Researcher: The target is the HTH-type transcriptional regulator YetL from Capsulimonas: MGKETPTLNAPLKEELLRKISQRYPDLDASAMESITAVKHAAKTVSVVMNAPLEEVGLSEGKFFVLCYLFTEELLDHPAPGPSDIADNLGVTRATVTGLLDGLERDGYLERRHCCEDRRALAIGMTDKTRRFLEDYMPGALRSAKELMTALDETERRELIRLLSKIKGVGPDFRCGY

The starting minibinder is: MKKMSLDEIEDKLFEALANGGKKMSKEEAIELLRQIREHRKKNKNNKWIKYLRFLAIFVVFLIAAKE

Backbone model:
Amino acid sequence: MGKETPTLNAPLKEELLRKISQRYPDLDASAMESITAVKHAAKTVSVVMNAPLEEVGLSEGKFFVLCYLFTEELLDHPAPGPSDIADNLGVTRATVTGLLDGLERDGYLERRHCCEDRRALAIGMTDKTRRFLEDYMPGALRSAKELMTALDETERRELIRLLSKIKGVGPDFRCGY
Amino acid sequence: MKKMSLDEIEDKLFEALANGGKKMSKEEAIELLRQIREHRKKNKNNKWIKYLRFLAIFVVFLIAAKE
Repeated sequence: MGKETPTLNAPLKEELLRKISQRYPDLDASAMESITAVKHAAKTVSVVMNAPLEEVGLSEGKFFVLCYLFTEELLDHPAPGPSDIADNLGVTRATVTGLLDGLERDGYLERRHCCEDRRALAIGMTDKTRRFLEDYMPGALRSAKELMTALDETERRELIRLLSKIKGVGPDFRCGY
Repeated sequence: MKKMSLDEIEDKLFEALANGGKKMSKEEAIELLRQIREHRKKNKNNKWIKYLRFLAIFVVFLIAAKE
């Protein structure tokens, strides 16, 4: 990279950085740069991986409803009701109602009365959902492959290794002395 | 299958992806889905749980394609 980026005047930049370091002795510029880069990359990955959903008119929320229904069927659980879906996804009942209305209109699910309790509604997925999930997988793989072409295999392994060093500090992170 | 942390579940799923589902049975993948469901009760981070659920479904489809 041979081009100079416009920046603050060098003497003024040095003075500012000295004042910042004195006031904030715990500032670690490369740590902050690394955290920002990770967050930016994570957002980019999310956008790329969601593009196939947008092509068929599915929002992320709708997609996660379908994933939940598929999971419950695989686990041999009874078809869930709207309250079960809201609780599992961590969204309001009103939000779930809107998602279910759209998905039912588009043929991905159907509402049925529970045979054991006529007042309870059970949400069942249709064959369209099963086919969608099967068709979605190749597109998701293609998107991941295309995204990662920016890195060769050696770089991918190094990236995984480096990220693994901080992966274990998730929700259980304890700042030690 | 033992009760696993979310990180251990993720590691197993990536292992399965790396071998194309050849070293994991359908029953093992379904058990991982069950454990992800249990972790949802303890954690309210929907993006992390939703991500792991998607990965596990992905592995189930890989295993099914081999059968």

Modeller: All structures and binding effects here are computed estimates, which experiments would have to confirm.

Researcher: Does changing the binder's Arg40 to His and Phe58 to Met cost us any binding?

Modeller: No, predicted binding improves, making this the running best. In helix 2, His40 keeps arginine's hydrogen bond to the target's Asp87 backbone but drops the one to Asn88. In helix 3, Met58 meets target Met137 and Leu141, as phenylalanine does. Its flexibility may suit that greasy patch, though either replacement could be responsible.

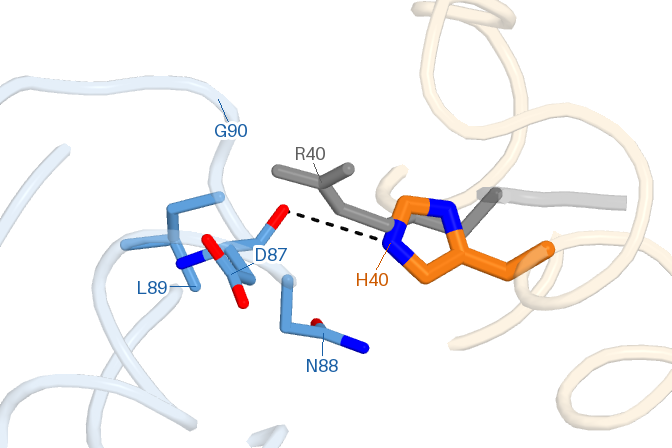
Binder Arg40 (gray) to His (orange), with target Asp87, Asn88, Leu89 and Gly90 in blue. Each close-up shows one of several predicted models, with close polar atoms joined by dashes; the discussion ignores those that don't recur across predictions.

Researcher: Should I prioritize Phe61 to Ile with Ala65 to Lys?

Modeller: Yes, modelled binding rises, and both carry forward. Ile61 keeps the ring's contacts with target Phe70, Leu133, Glu134 and Met137. Further along helix 3, Lys65 reaches target Pro138, where alanine has no lasting contact. Better fit or longer reach could explain it.

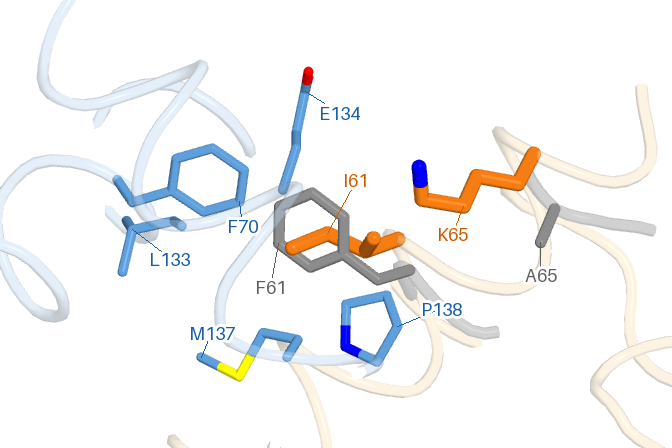
Binder Phe61 to Ile and Ala65 to Lys, with target Phe70, Leu133, Glu134, Met137 and Pro138.

Researcher: If built, would a variant with Asn46 to Lys and Arg53 to Tyr beat the running best?

Modeller: Most likely, yes, so it takes over. Binder loop position 46 has no stable partner either way. In helix 3, Tyr53 stays against target Thr71 but gives up arginine's contact with Tyr68 and hydrogen bond to Asn88. Binder Lys65 gains a hydrogen bond to the target's Glu134 backbone, but the local contacts don't explain the improvement.

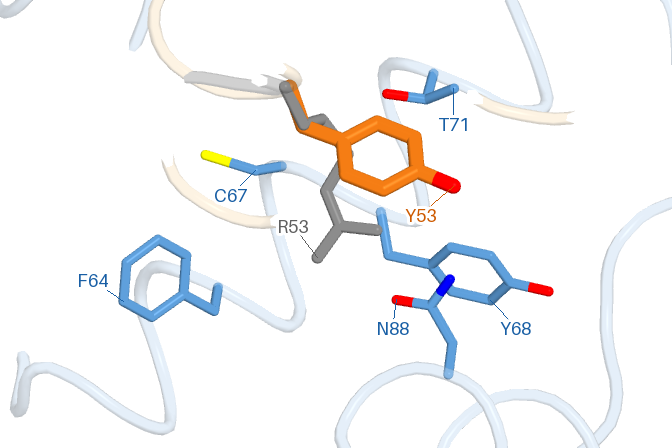
Binder Arg53 to Tyr, with target Tyr68, Thr71 and Asn88.

Researcher: Is there a cost to His40 to Ala with Phe54 to Tyr?

Modeller: No, predicted binding holds about level, and the running best stays. Ala40 loses the hydrogen bond to target Asn88, while Tyr54, in helix 3, keeps target Phe63 and Met137 but leaves Tyr136. New contacts from binder Lys46 to target Asp87, Leu89 and Gly90 may compensate.

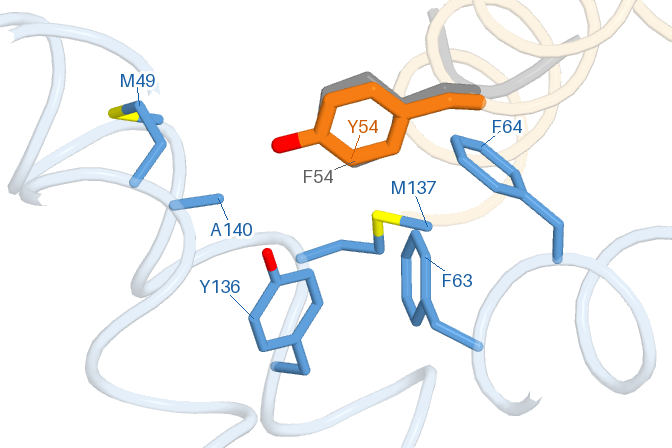
Binder Phe54 to Tyr, with target Phe63, Tyr136 and Met137.

Researcher: Does Lys50 to Arg with Ile57 to Val deserve priority?

Modeller: No, computed binding falls. Both sit in helix 3. Arg50 rests on target Phe64 just as lysine does, while Val57 keeps target Phe70 and Met137 but no longer reaches Cys67. The shorter side chain may underfill this hydrophobic site.

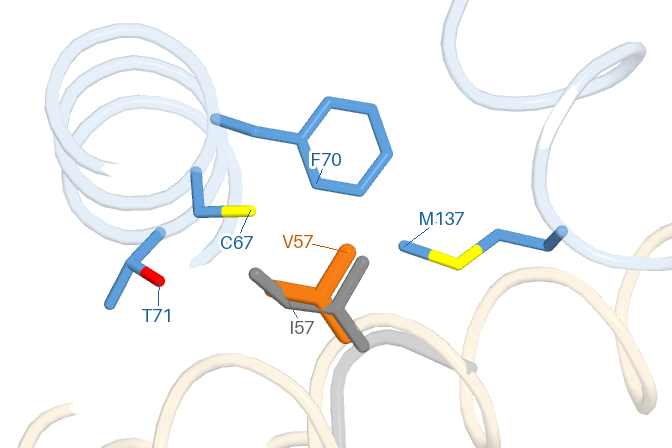
Binder Ile57 to Val, with target Cys67, Phe70 and Met137.

Researcher: Would His40 to Ala with Lys44 to Glu outdo the running best?

Modeller: Probably not; it is predicted to fall short. Ala40 again gives up the hydrogen bond to target Asn88. The binder's loop residue Lys44 grazes target Asp87, whereas Glu44 finds no steady partner. Since Ala40 is tolerated alongside Tyr54, I suspect repulsion between the two acids.

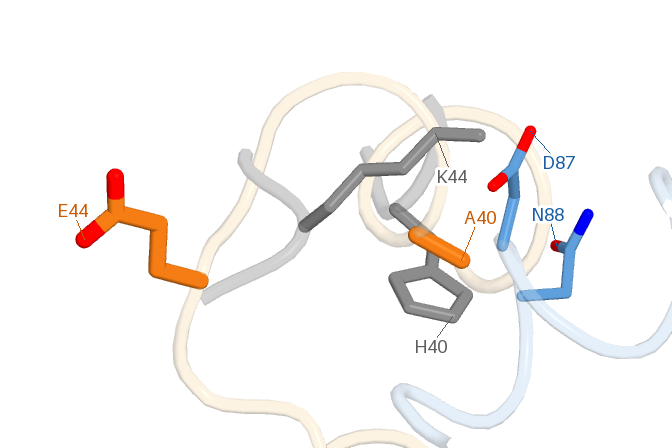
Binder His40 to Ala and Lys44 to Glu, with target Asp87 and Asn88.

Researcher: Do we lose anything with Lys44 to Arg and Met58 to Phe?

Modeller: Yes, modelled binding weakens. Arg44 makes fuller contact with target Asp87, but Phe58 holds only target Met137, losing Leu141. Binder Ile57 and Lys65 also lose packing, so the rigid ring may seat helix 3 less well.

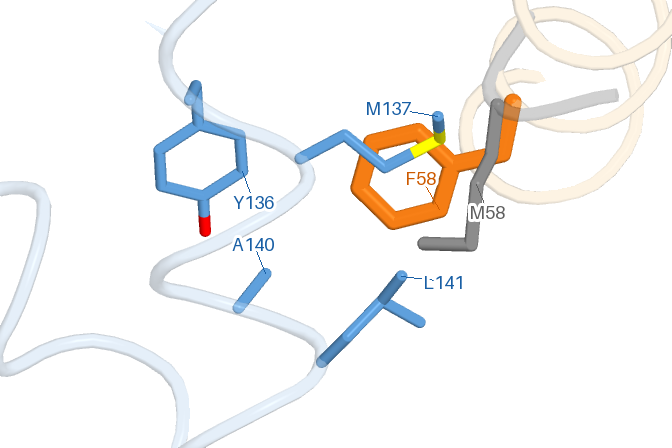
Binder Met58 to Phe, with target Met137 and Leu141.

Researcher: Should Glu10 to Asp with Tyr53 to Phe be high on my list?

Modeller: No, predicted binding drops sharply. In the running best, Glu10 in helix 1 forms a salt bridge with target Lys167, and Tyr53 lies against target Thr71. The replacements shorten the acid and remove a hydroxyl, but this variant cannot be placed reliably on the target, so contacts offer no explanation.

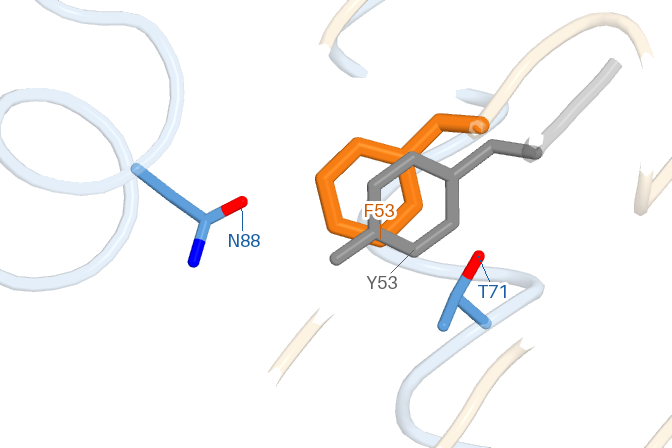
Binder Tyr53 to Phe, with target Thr71 and Asn88.

Researcher: Suppose we built Phe54 to Met with Ile57 to Met. Would it beat the running best?

Modeller: Probably not; it is expected to fall far short. Met54 keeps target Phe63 but trades Tyr136 and Met137 for Phe64. Met57 trades target Met137 for Leu133. With both off Met137, and binder Met58 off target Leu141, the hydrophobic center of the interface seems to loosen.

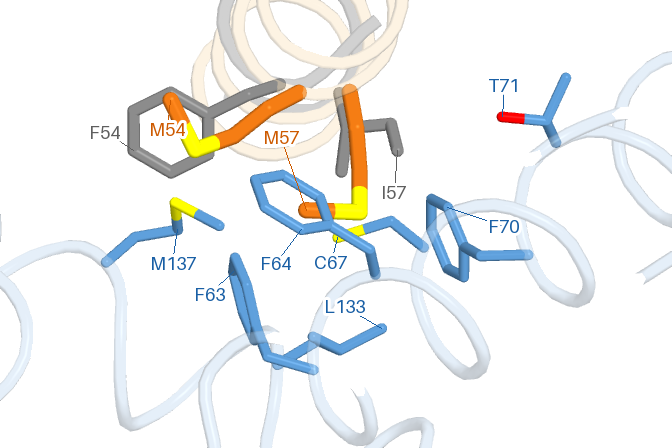
Binder Ile57 to Met and Phe54 to Met, with target Phe63, Phe64, Leu133 and Met137.

Researcher: Does Leu33 to Thr with Ile61 to Phe cost us binding?

Modeller: Yes, the predicted loss is large. In helix 2, the smaller, more polar Thr33 keeps target Thr71 and Leu75 but loses Leu74. Phe61 has the same partners as isoleucine, yet binder Lys65 comes away from target Glu134 and Pro138. Poorer hydrophobic cover and a bulkier neighbor for Lys65 could both contribute.

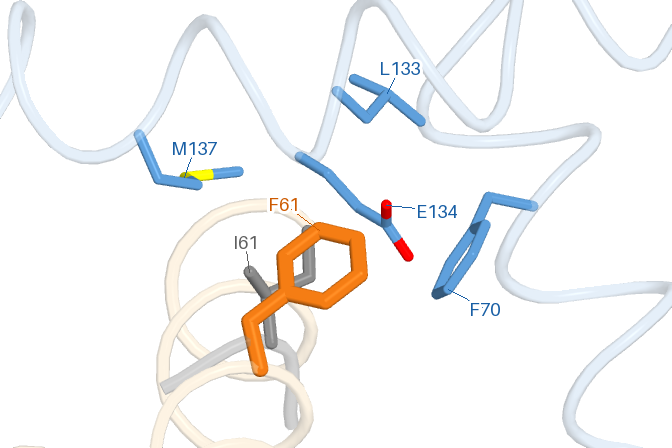
Binder Ile61 to Phe, with target Phe70, Leu133, Glu134 and Met137.

Researcher: Would you prioritize Lys44 to Glu with Ile57 to Val?

Modeller: No, computed binding falls steeply. Glu44 loses lysine's light touch on target Asp87, and Val57 retains only target Phe70, leaving Cys67 and Met137. Each replacement appears in an earlier setback, so charge mismatch and underfilling may add up.

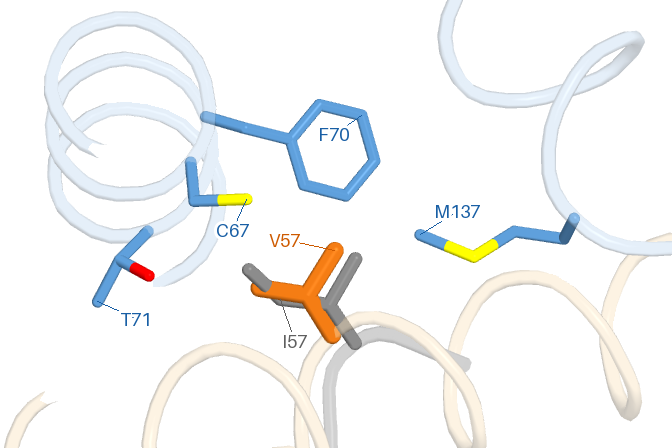
Binder Ile57 to Val, with target Cys67, Phe70, Thr71 and Met137.

Researcher: Would a variant with Phe54 to Met and Ile57 to Leu overtake the running best?

Modeller: Probably not; they are predicted to be about even, so neither replacement is kept. Met54 touches only target Phe63, but Leu57 preserves isoleucine's contacts with target Cys67, Phe70 and Met137, and binder Leu17 picks up target Leu141. Only position 57 separates this from the double methionine variant, so leucine suits it better here, perhaps by staying on Met137.

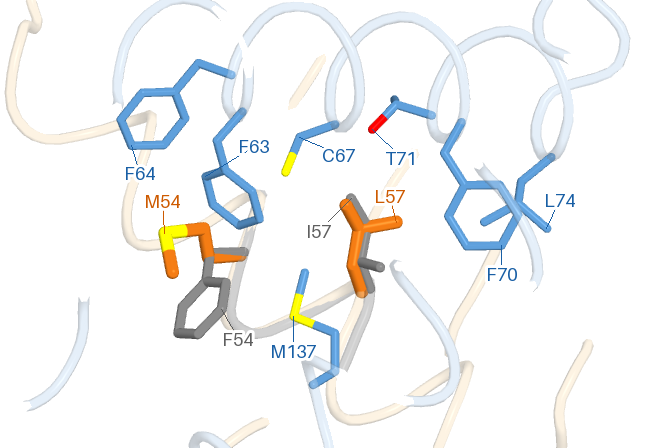
Binder Ile57 to Leu and Phe54 to Met, with target Phe63, Cys67, Phe70 and Met137.

Researcher: Is there a penalty for His40 to Pro with Ile57 to Tyr?

Modeller: Yes, a large one in predicted binding. Pro40 loses target Asn88 and may distort helix 2. Tyr57 adds contacts with target Leu133 and Tyr136, including a hydrogen bond to the Leu133 backbone. However, the binder shifts, and its Phe54 leaves target Tyr136 and Met137, which could reflect crowding by the new ring.

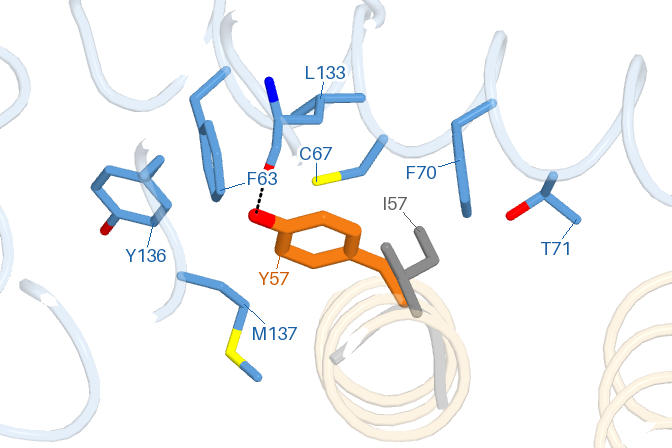
Binder Ile57 to Tyr, with target Cys67, Phe70, Leu133, Tyr136 and Met137.

Researcher: When choosing what to make, should I favor Arg37 to Leu with Phe54 to Ser?

Modeller: No, modelled binding is far weaker. Arg37, in helix 2, forms a salt bridge with target Glu72 and a hydrogen bond to Tyr68; leucine can make neither and only brushes that surface. Small, polar Ser54 keeps target Phe63 but loses Tyr136 and Met137. Either loss could matter.

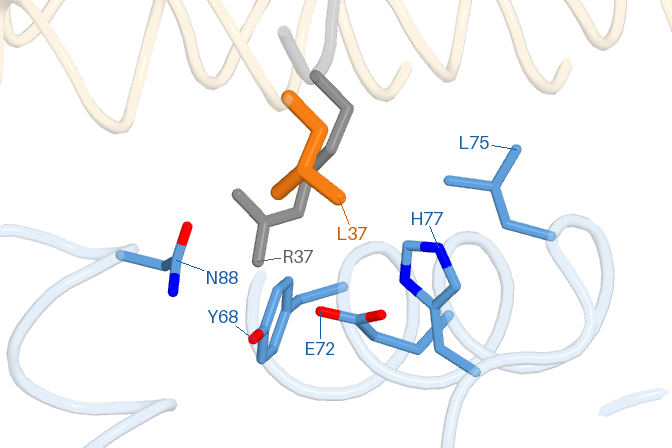
Binder Arg37 to Leu, with target Tyr68, Glu72 and Leu75.

Researcher: If made, would Glu10 to Leu with Lys65 to Asn beat the running best?

Modeller: Probably not; it is predicted to trail far behind. Leu10 exchanges the salt bridge to target Lys167 for contact with Phe173. The shorter Asn65 loses target Glu134 and Pro138, backbone hydrogen bond included. The new greasy contact apparently cannot offset those losses.

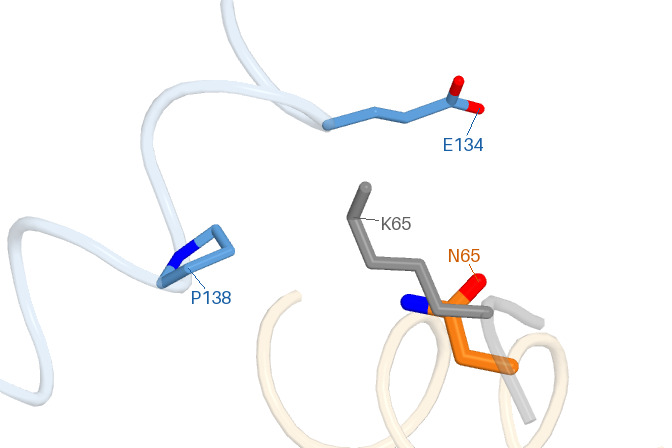
Binder Lys65 to Asn, with target Glu134 and Pro138.

Researcher: Which design is best overall?

Modeller: The one combining Arg40 to His, Asn46 to Lys, Arg53 to Tyr, Phe58 to Met, Phe61 to Ile and Ala65 to Lys. It is predicted to bind far better than the start, with a confidently modelled interface.

Its sequence is: MKKMSLDEIEDKLFEALANGGKKMSKEEAIELLRQIREHHKKNKNKKWIKYLYFLAIMVVILIAKKE

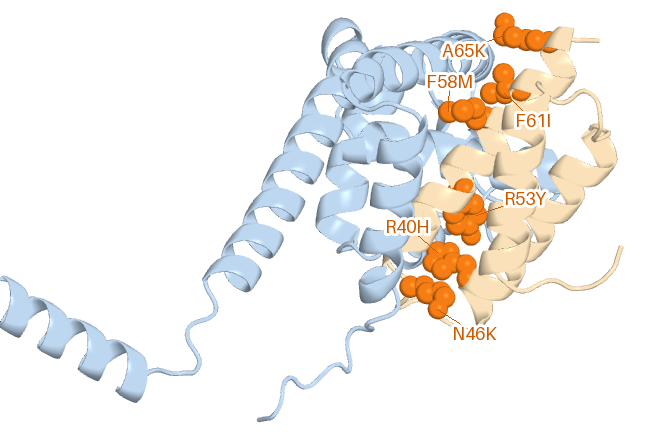
The final complex, with the target pale blue, the binder pale orange and side chains that differ from the start as orange spheres.

Researcher: What does this target want from a binder?

Modeller: The predictions favor a hydrophobic face on helix 3, with binder Phe54, Ile57, Met58 and Ile61 gathered around target Met137. Position 57 appears to want isoleucine or leucine, while 54 can take tyrosine or methionine in some combinations. Binder Leu33 and Val60 cover target Leu74, and binder Tyr53 meets target Thr71.

Around that core, they favor polar partners: binder Glu10 for target Lys167, Arg37 for target Glu72, Lys65 for the target's Glu134 backbone and, less strictly, His40 for target Asn88.

They argue against valine, methionine or tyrosine at binder position 57, phenylalanine at 58 or 61, an acid at 44, proline at 40, small polar residues at 33 or 54, removing the charged anchors, and pairing Asp10 with Phe53. Because the replacements come in pairs, most of these single-position preferences remain inferences.